# Substitutions in a nanobody designed against a putative sterol carrier protein

A loop glutamate stood out at the site on the target, a putative sterol carrier protein from Bacillales, because every CDR of the starting nanobody (VHH) reached it. All structures and binding outcomes described here were computational predictions, not measurements.

Target sequence: MSVEAALQEFTEKMEKNPEHIEDLTYTYEFRITDEKEGIYQLRIDQGKAEYSSSAQWEPKLVMEMKEEYFQKLANDDLNATMAYMSGKLKIKGDVSHALKFQSLIKKYQN

Starting nanobody: QVQLQESGGGLVQPGGSLRLSCAASGFTFSDYSMSWVRQAPEKGLEWVSTITAELGTPYYKDSVKGRFTVSRDNAKNTLYLQMNSLKPEDAAQYYCARPERPGSVNVNSPSDLRGQGTQVTVSS

Residues were numbered sequentially along each chain, not by an antibody scheme. The glutamate, target E58, formed hydrogen bonds with binder S33 in CDR1, A53 and E54 in CDR2, and G103 in CDR3. CDR2 also covered neighbouring strands bearing target E29, R31, I39 and K92, while binder V105 lay against target A55 and Q56.

## 1. T57V

The CDR2 substitution T57V was predicted to improve binding. The threonine had only grazed target E29, R31, V62 and K92. Valine made similarly light contacts and also reached target P59, while binder L55 gained packing against target G93. Exchanging a hydroxyl for a methyl group preserves the branched shape, and the less polar side chain may have better suited V62 and the aliphatic part of K92. T57V was carried forward.

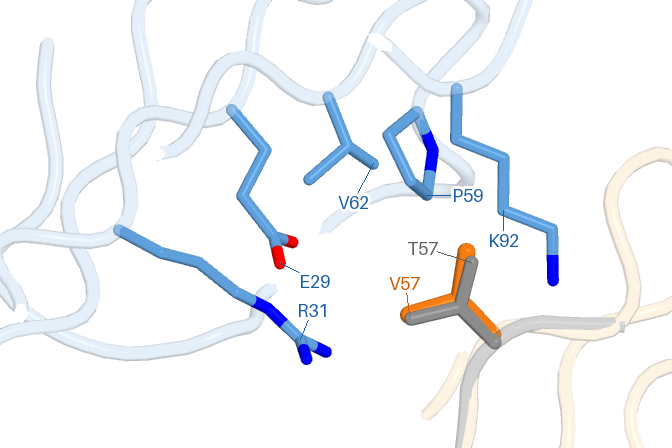
T57V, with the old side chain in gray, the new one in orange, and target E29, R31, P59, V62 and K92 in blue. Dashes in these pictures mark polar contacts in a single prediction; the description keeps to bonds found in a majority of the models.

## 2. L55E + S104I + V105N

With L55E + S104I + V105N, predicted binding was far weaker than for the best design so far. Binder L55 had rested against target K60, K92 and G93, and binder V105 against target A55, Q56 and E58, whereas S104 had only brushed target Q56. The candidate could not be placed reliably, so its contacts were unknown. Making two hydrophobic packing residues polar was a plausible cause, but no substitution was isolated, and none was kept.

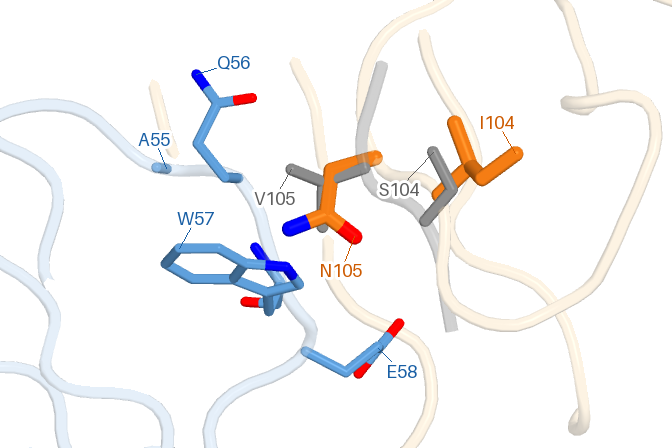
V105N and S104I laid onto the earlier design's pose, beside target A55, Q56, W57 and E58.

## 3. G56K + S104R

The modelled interaction got stronger with G56K + S104R. In CDR2, the backbone hydrogen bond from G56 to target K92 gave way to a marginal contact. In CDR3, arginine skimmed target Q56 much as serine had. Elsewhere, binder V105 gained packing against target W57, and binder N106 lost a hydrogen bond to target Q56. These mixed changes did not clearly explain the gain. Both substitutions were carried forward.

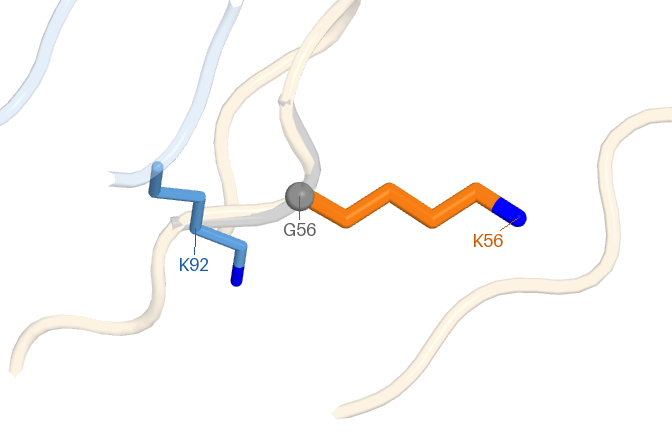
G56K beside target K92.

## 4. A53G + V57T + R104S

A53G + V57T + R104S was predicted to impair binding severely. Glycine retained the backbone hydrogen bond to target E58, and position 104 stayed in light contact with target Q56. Binder V57, however, had by now settled against target K92, and threonine loosened that contact, while binder L55 lost its packing with target G93. Reversing two earlier substitutions while adding a flexible glycine may have compounded the loss. The candidate was discarded.

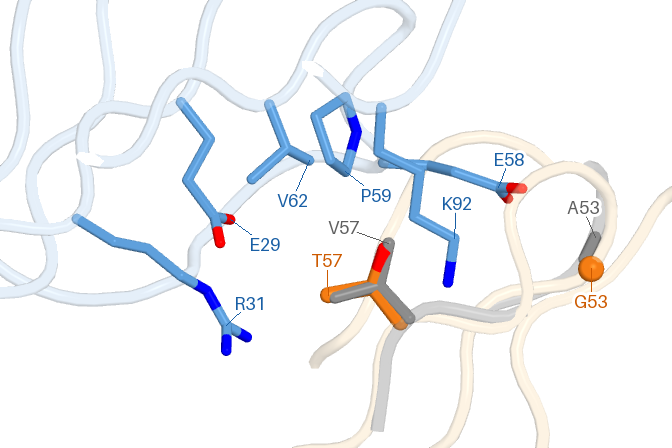
V57T and A53G with target E29, R31, E58, P59, V62 and K92.

## 5. E54Q + Y59Q

Predicted binding was weaker after E54Q + Y59Q, both in CDR2. Binder E54 had packed against target K60 and formed a salt bridge with it, whereas neutral glutamine made a backbone hydrogen bond to target E58. Binder Y59 had hydrogen-bonded to target E29 and lain across E29, I39 and A55, but its replacement kept only the I39 contact. Loss of the charge pair, the broad aromatic surface or both could have been responsible. Neither substitution was retained.

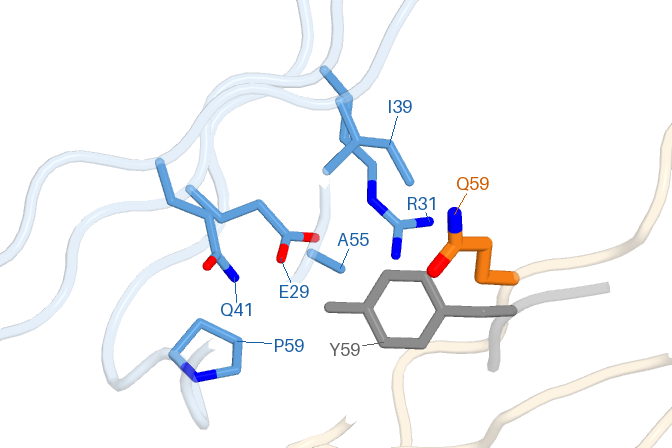
Y59Q among target E29, R31, I39, Q41, A55 and P59.

## 6. A53S + V107L + N108K

The candidate carrying A53S + V107L + N108K showed stronger predicted binding. Serine kept alanine's backbone hydrogen bond to target E58 and added a side-chain bond, a natural pairing of hydroxyl and carboxylate. Binder S33 also gained a backbone hydrogen bond to E58. CDR3 positions 107 and 108 made no persistent target contact before or after. The contacts thus pointed to S53, although its contribution was not isolated. All three substitutions were carried forward.

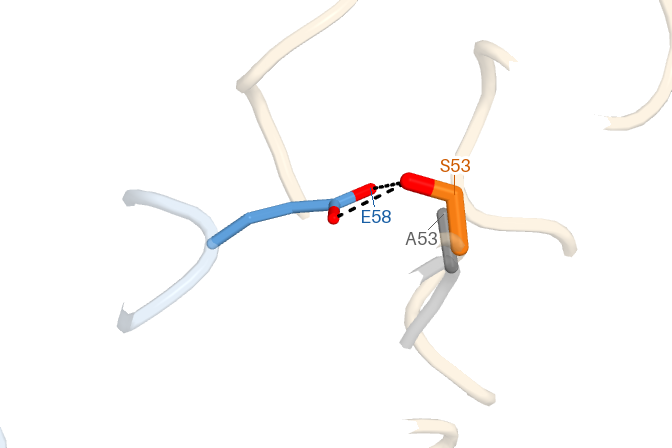
A53S beside target E58.

## 7. P110D

P110D, in CDR3, was predicted to improve binding. Neither proline nor aspartate contacted the target consistently, but binder L107 now packed against target A55. The effect was probably indirect: proline restricts the backbone, and replacing it may have let the loop bring the leucine to the surface. This candidate became the best design so far.

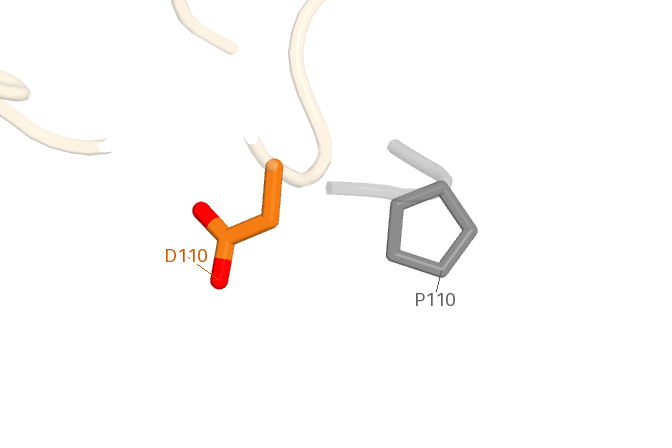
P110D, with the old binder laid onto the new pose and no target residue close enough to be drawn.

## 8. L55I + G103A + R104L

L55I + G103A + R104L weakened the modelled interaction. Binder L55 had packed against target K60, K92 and G93 and made a backbone hydrogen bond to K92. Isoleucine, which branches closer to the backbone, held only K60. Binder K56 also lost a backbone hydrogen bond to K92 that had formed in the best design so far.

In CDR3, A103 preserved the main-chain bond to target E58. Binder R104 had by this stage come to rest on target W57, whereas leucine merely brushed Q56 and E58. Either loop could have accounted for the loss, and the substitutions were dropped.

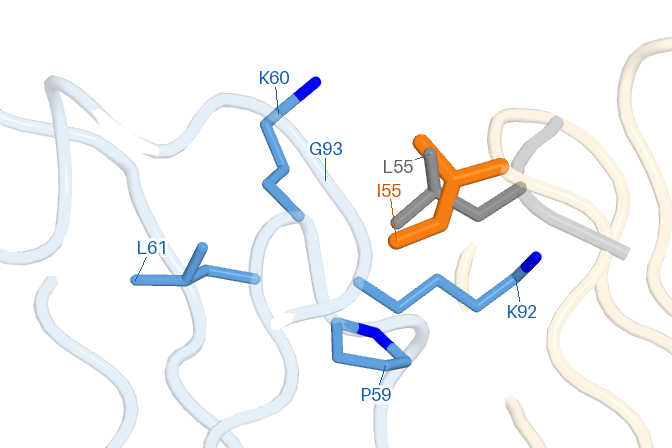
L55I with target P59, K60, L61, K92 and G93.

## 9. L107I

On its own, L107I gave weaker predicted binding. Leucine had packed against target A55, but isoleucine made no lasting contact. A close approach of like charges, between framework D62 and target E37, also disappeared without offsetting the loss. Because the two side chains are isomers, shape appeared to matter here beyond hydrophobicity. L107 was retained.

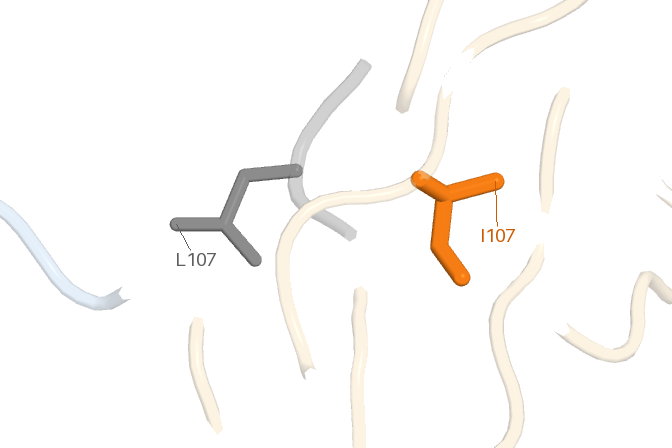
L107I, with the old binder laid onto the new pose and no target residue within drawing distance.

## 10. P58D

Predicted binding was essentially unchanged by P58D in CDR2. Proline and aspartate both made a backbone hydrogen bond to target R31, and the new carboxylate formed no salt bridge with that arginine. A contact made through the main chain plausibly explained the tolerance. The best design so far kept P58.

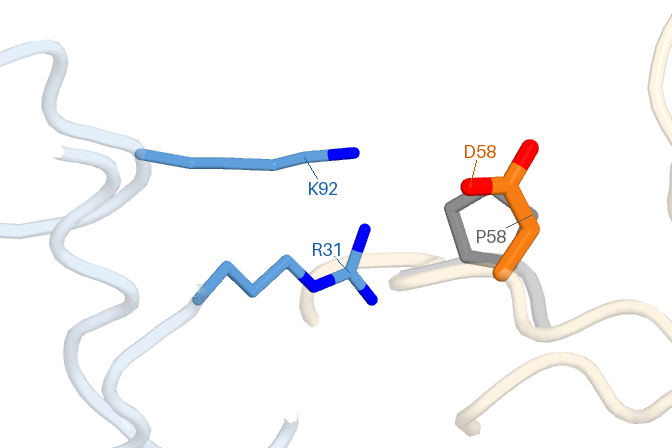
P58D near target R31 and K92.

## 11. T52N

T52N was predicted to impair binding. Threonine had packed against target E58, while asparagine only skirted E58 and P59. Contacts shifted further along CDR2 as well: L55 traded target G93 for P59 and L61, K56 lost its backbone hydrogen bond to target K92, and V57 no longer packed against target V62. The compact threonine may therefore have helped seat the whole loop, and it was kept.

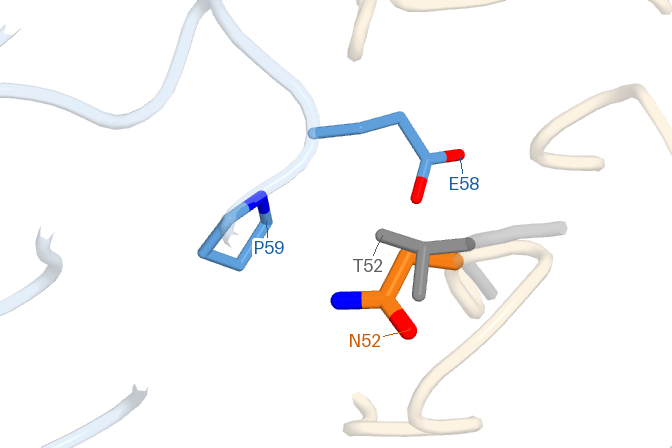
T52N beside target E58 and P59.

## 12. S53G + V57T + P99A

The modelled interaction became much weaker with S53G + V57T + P99A. Glycine lost the backbone and side-chain hydrogen bonds that S53 had made to target E58. Threonine replaced the packing of V57 against target V62 and K92 with glancing contacts. Position 99 had no stable target contact in either form, and a new hydrogen bond from binder S33 to E58 did not compensate. As in candidate 4, G53 and T57 together accompanied a large loss, although their shares could not be separated. Nothing was carried forward.

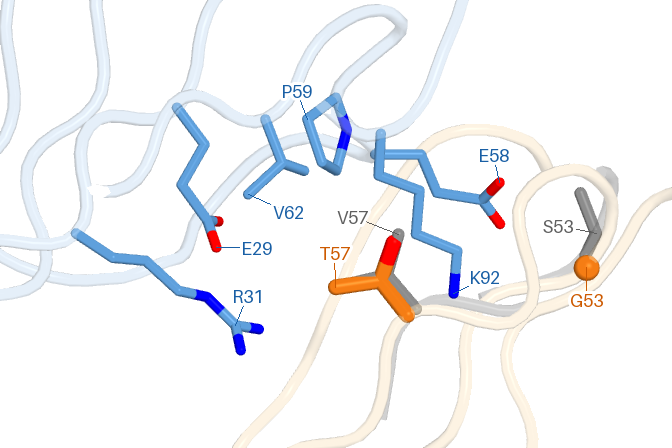
V57T and S53G with target E29, R31, E58, P59, V62 and K92.

## 13. L107Q

Predicted binding weakened with L107Q. Glutamine scarcely reached target A55, against which leucine had packed, although binder R104 gained a hydrogen bond to the backbone of target Q56. Together with L107I, this suggested that the alanine's methyl group was best met by a side chain with both leucine's shape and its nonpolar character. L107 stayed in place.

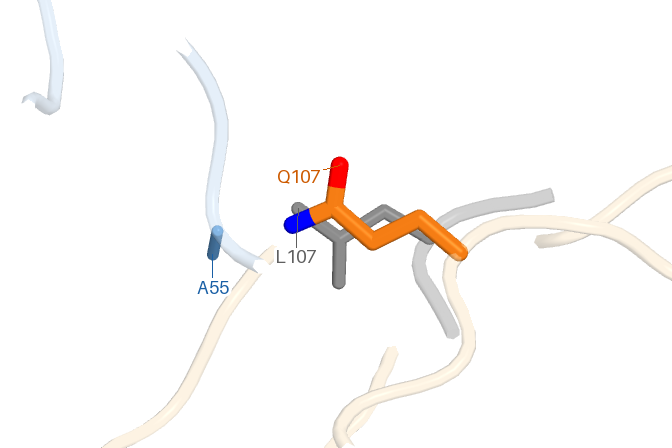
L107Q beside target A55.

## 14. S53V + V57S + R104T

S53V + V57S + R104T was predicted to impair binding greatly. The substitutions removed the hydroxyl that bonded to target E58, the valine that lay against target V62 and K92, and the arginine that covered target W57. No dependable binding arrangement emerged, so the loss could not be traced to a particular contact. The candidate was set aside.

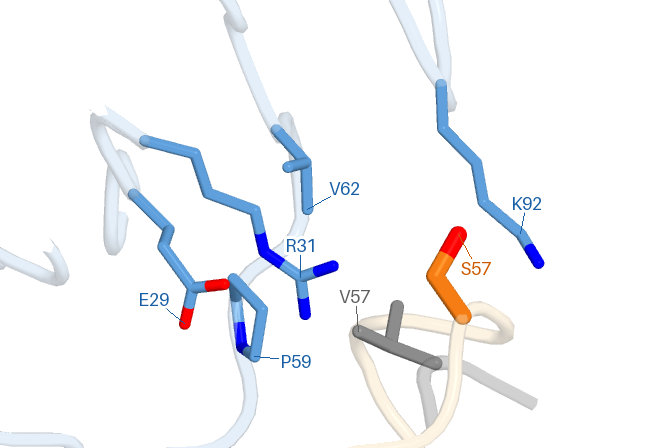
V57S laid onto the earlier design's pose, with target E29, R31, P59, V62 and K92.

## 15. T52K + R104H

With T52K + R104H, the modelled interaction was far weaker. Binder T52 and R104 had packed against target E58 and W57, respectively, but the new complex was too uncertain for contacts to be assigned. Although lysine could in principle pair with E58, its length may have been a poor fit where even asparagine had disturbed CDR2. The histidine may also have contributed, and neither substitution was kept.

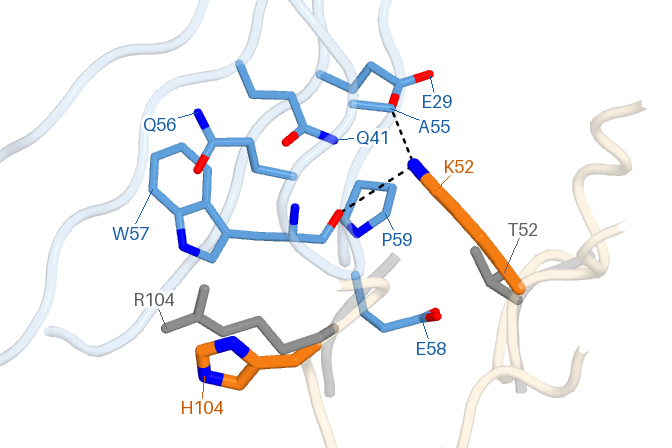
T52K and R104H with target E29, Q41, A55, Q56, W57, E58 and P59.

## 16. R104T

R104T alone led to weaker predicted binding. Threonine hydrogen-bonded to the backbone of target Q56 but gave up the packing against W57, and binder L107 lost its packing with target A55. Arginine's long chain and flat guanidinium group suit an aromatic surface, and the new hydrogen bond apparently did not make up for the lost contacts. R104 was retained.

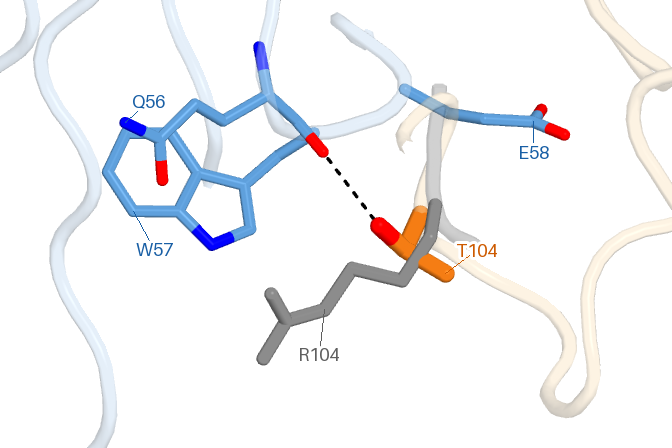
R104T beside target Q56, W57 and E58.

## 17. E54D + R104S

Predicted binding was much weaker for E54D + R104S. Aspartate preserved the salt bridge with target K60, but serine left target W57 and only grazed Q56. Binder K56 lost its backbone hydrogen bond to target K92, and binder V57 and L107 lost their packing with target V62 and A55, respectively. Binder N106 regained a hydrogen bond to target Q56. The shorter acid may have pulled CDR2 out of position while serine loosened CDR3, but these effects were not separated. Both substitutions were dropped.

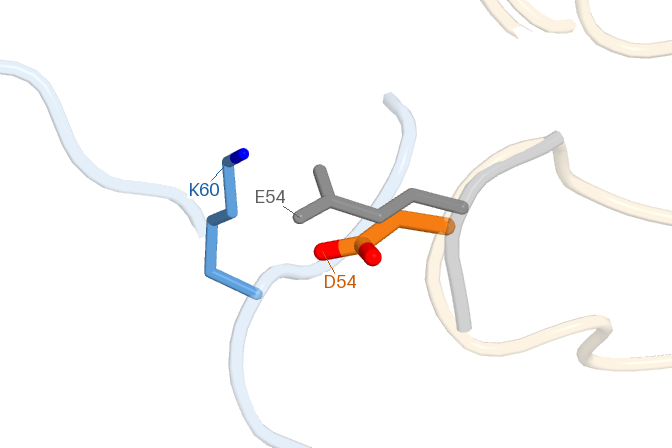
E54D beside target K60.

## 18. S33H + R104N

S33H + R104N sharply weakened the modelled interaction. Binder S33 had made a backbone hydrogen bond to target E58, and R104 had lain against target W57. The candidate's position on the target was unresolved. A bulky histidine might have crowded E58, and asparagine might have been too short to cover W57, but no contacts were available to confirm either idea. The best design so far was unchanged.

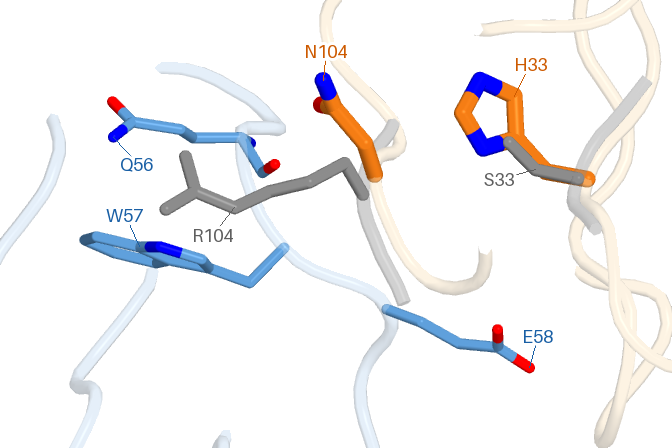
R104N and S33H with target Q56, W57 and E58.

## The final design and what the predictions favored

Candidate 7 was the best overall, with far stronger predicted binding than the starting nanobody and a confidently modelled interface. It carried A53S + G56K + T57V + S104R + V107L + N108K + P110D.

Final nanobody: QVQLQESGGGLVQPGGSLRLSCAASGFTFSDYSMSWVRQAPEKGLEWVSTITSELKVPYYKDSVKGRFTVSRDNAKNTLYLQMNSLKPEDAAQYYCARPERPGRVNLKSDSDLRGQGTQVTVSS

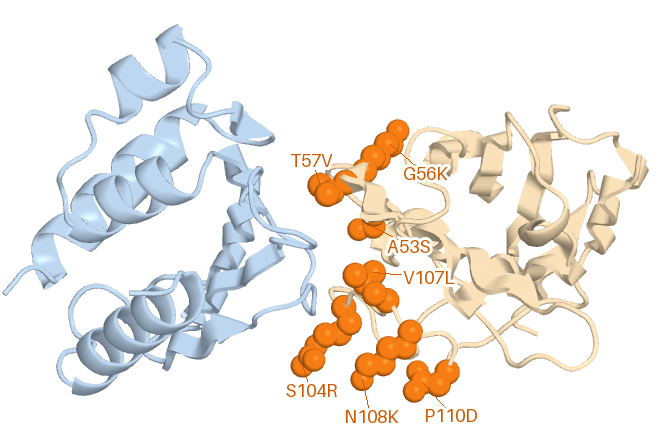
The whole final complex, with the target in pale blue, the binder in pale orange and the side chains that differ from the start as orange spheres.

The predictions favored a binder that surrounded target E58 with small residues: S33, S53 and G103 for hydrogen bonding, and T52 for packing. Along the rest of CDR2, they favored glutamate at 54 opposite target K60, leucine at 55 against target K60, K92 and G93, valine at 57 against target V62 and K92, and tyrosine at 59 across target E29, I39 and A55. Despite its many charges, this surface appeared to reward nonpolar packing, including against its lysines. Binder position 58, which bonded through its backbone, accepted either proline or aspartate.

In CDR3, the favored arrangement placed arginine at 104 on target W57, valine at 105 along the target loop from A55 to E58, and leucine at 107 on target A55. Aspartate was preferred to proline at 110, away from the contact surface. Single substitutions supported the preferences at binder positions 52, 57, 104, 107 and 110, while the others rested on contacts and combined changes.

The predictions argued against polar replacements for the binder's aliphatic packing residues, isoleucine in place of its interface leucines, larger side chains at 33 and 52, loss of the hydroxyl at 53, and shorter side chains at 104.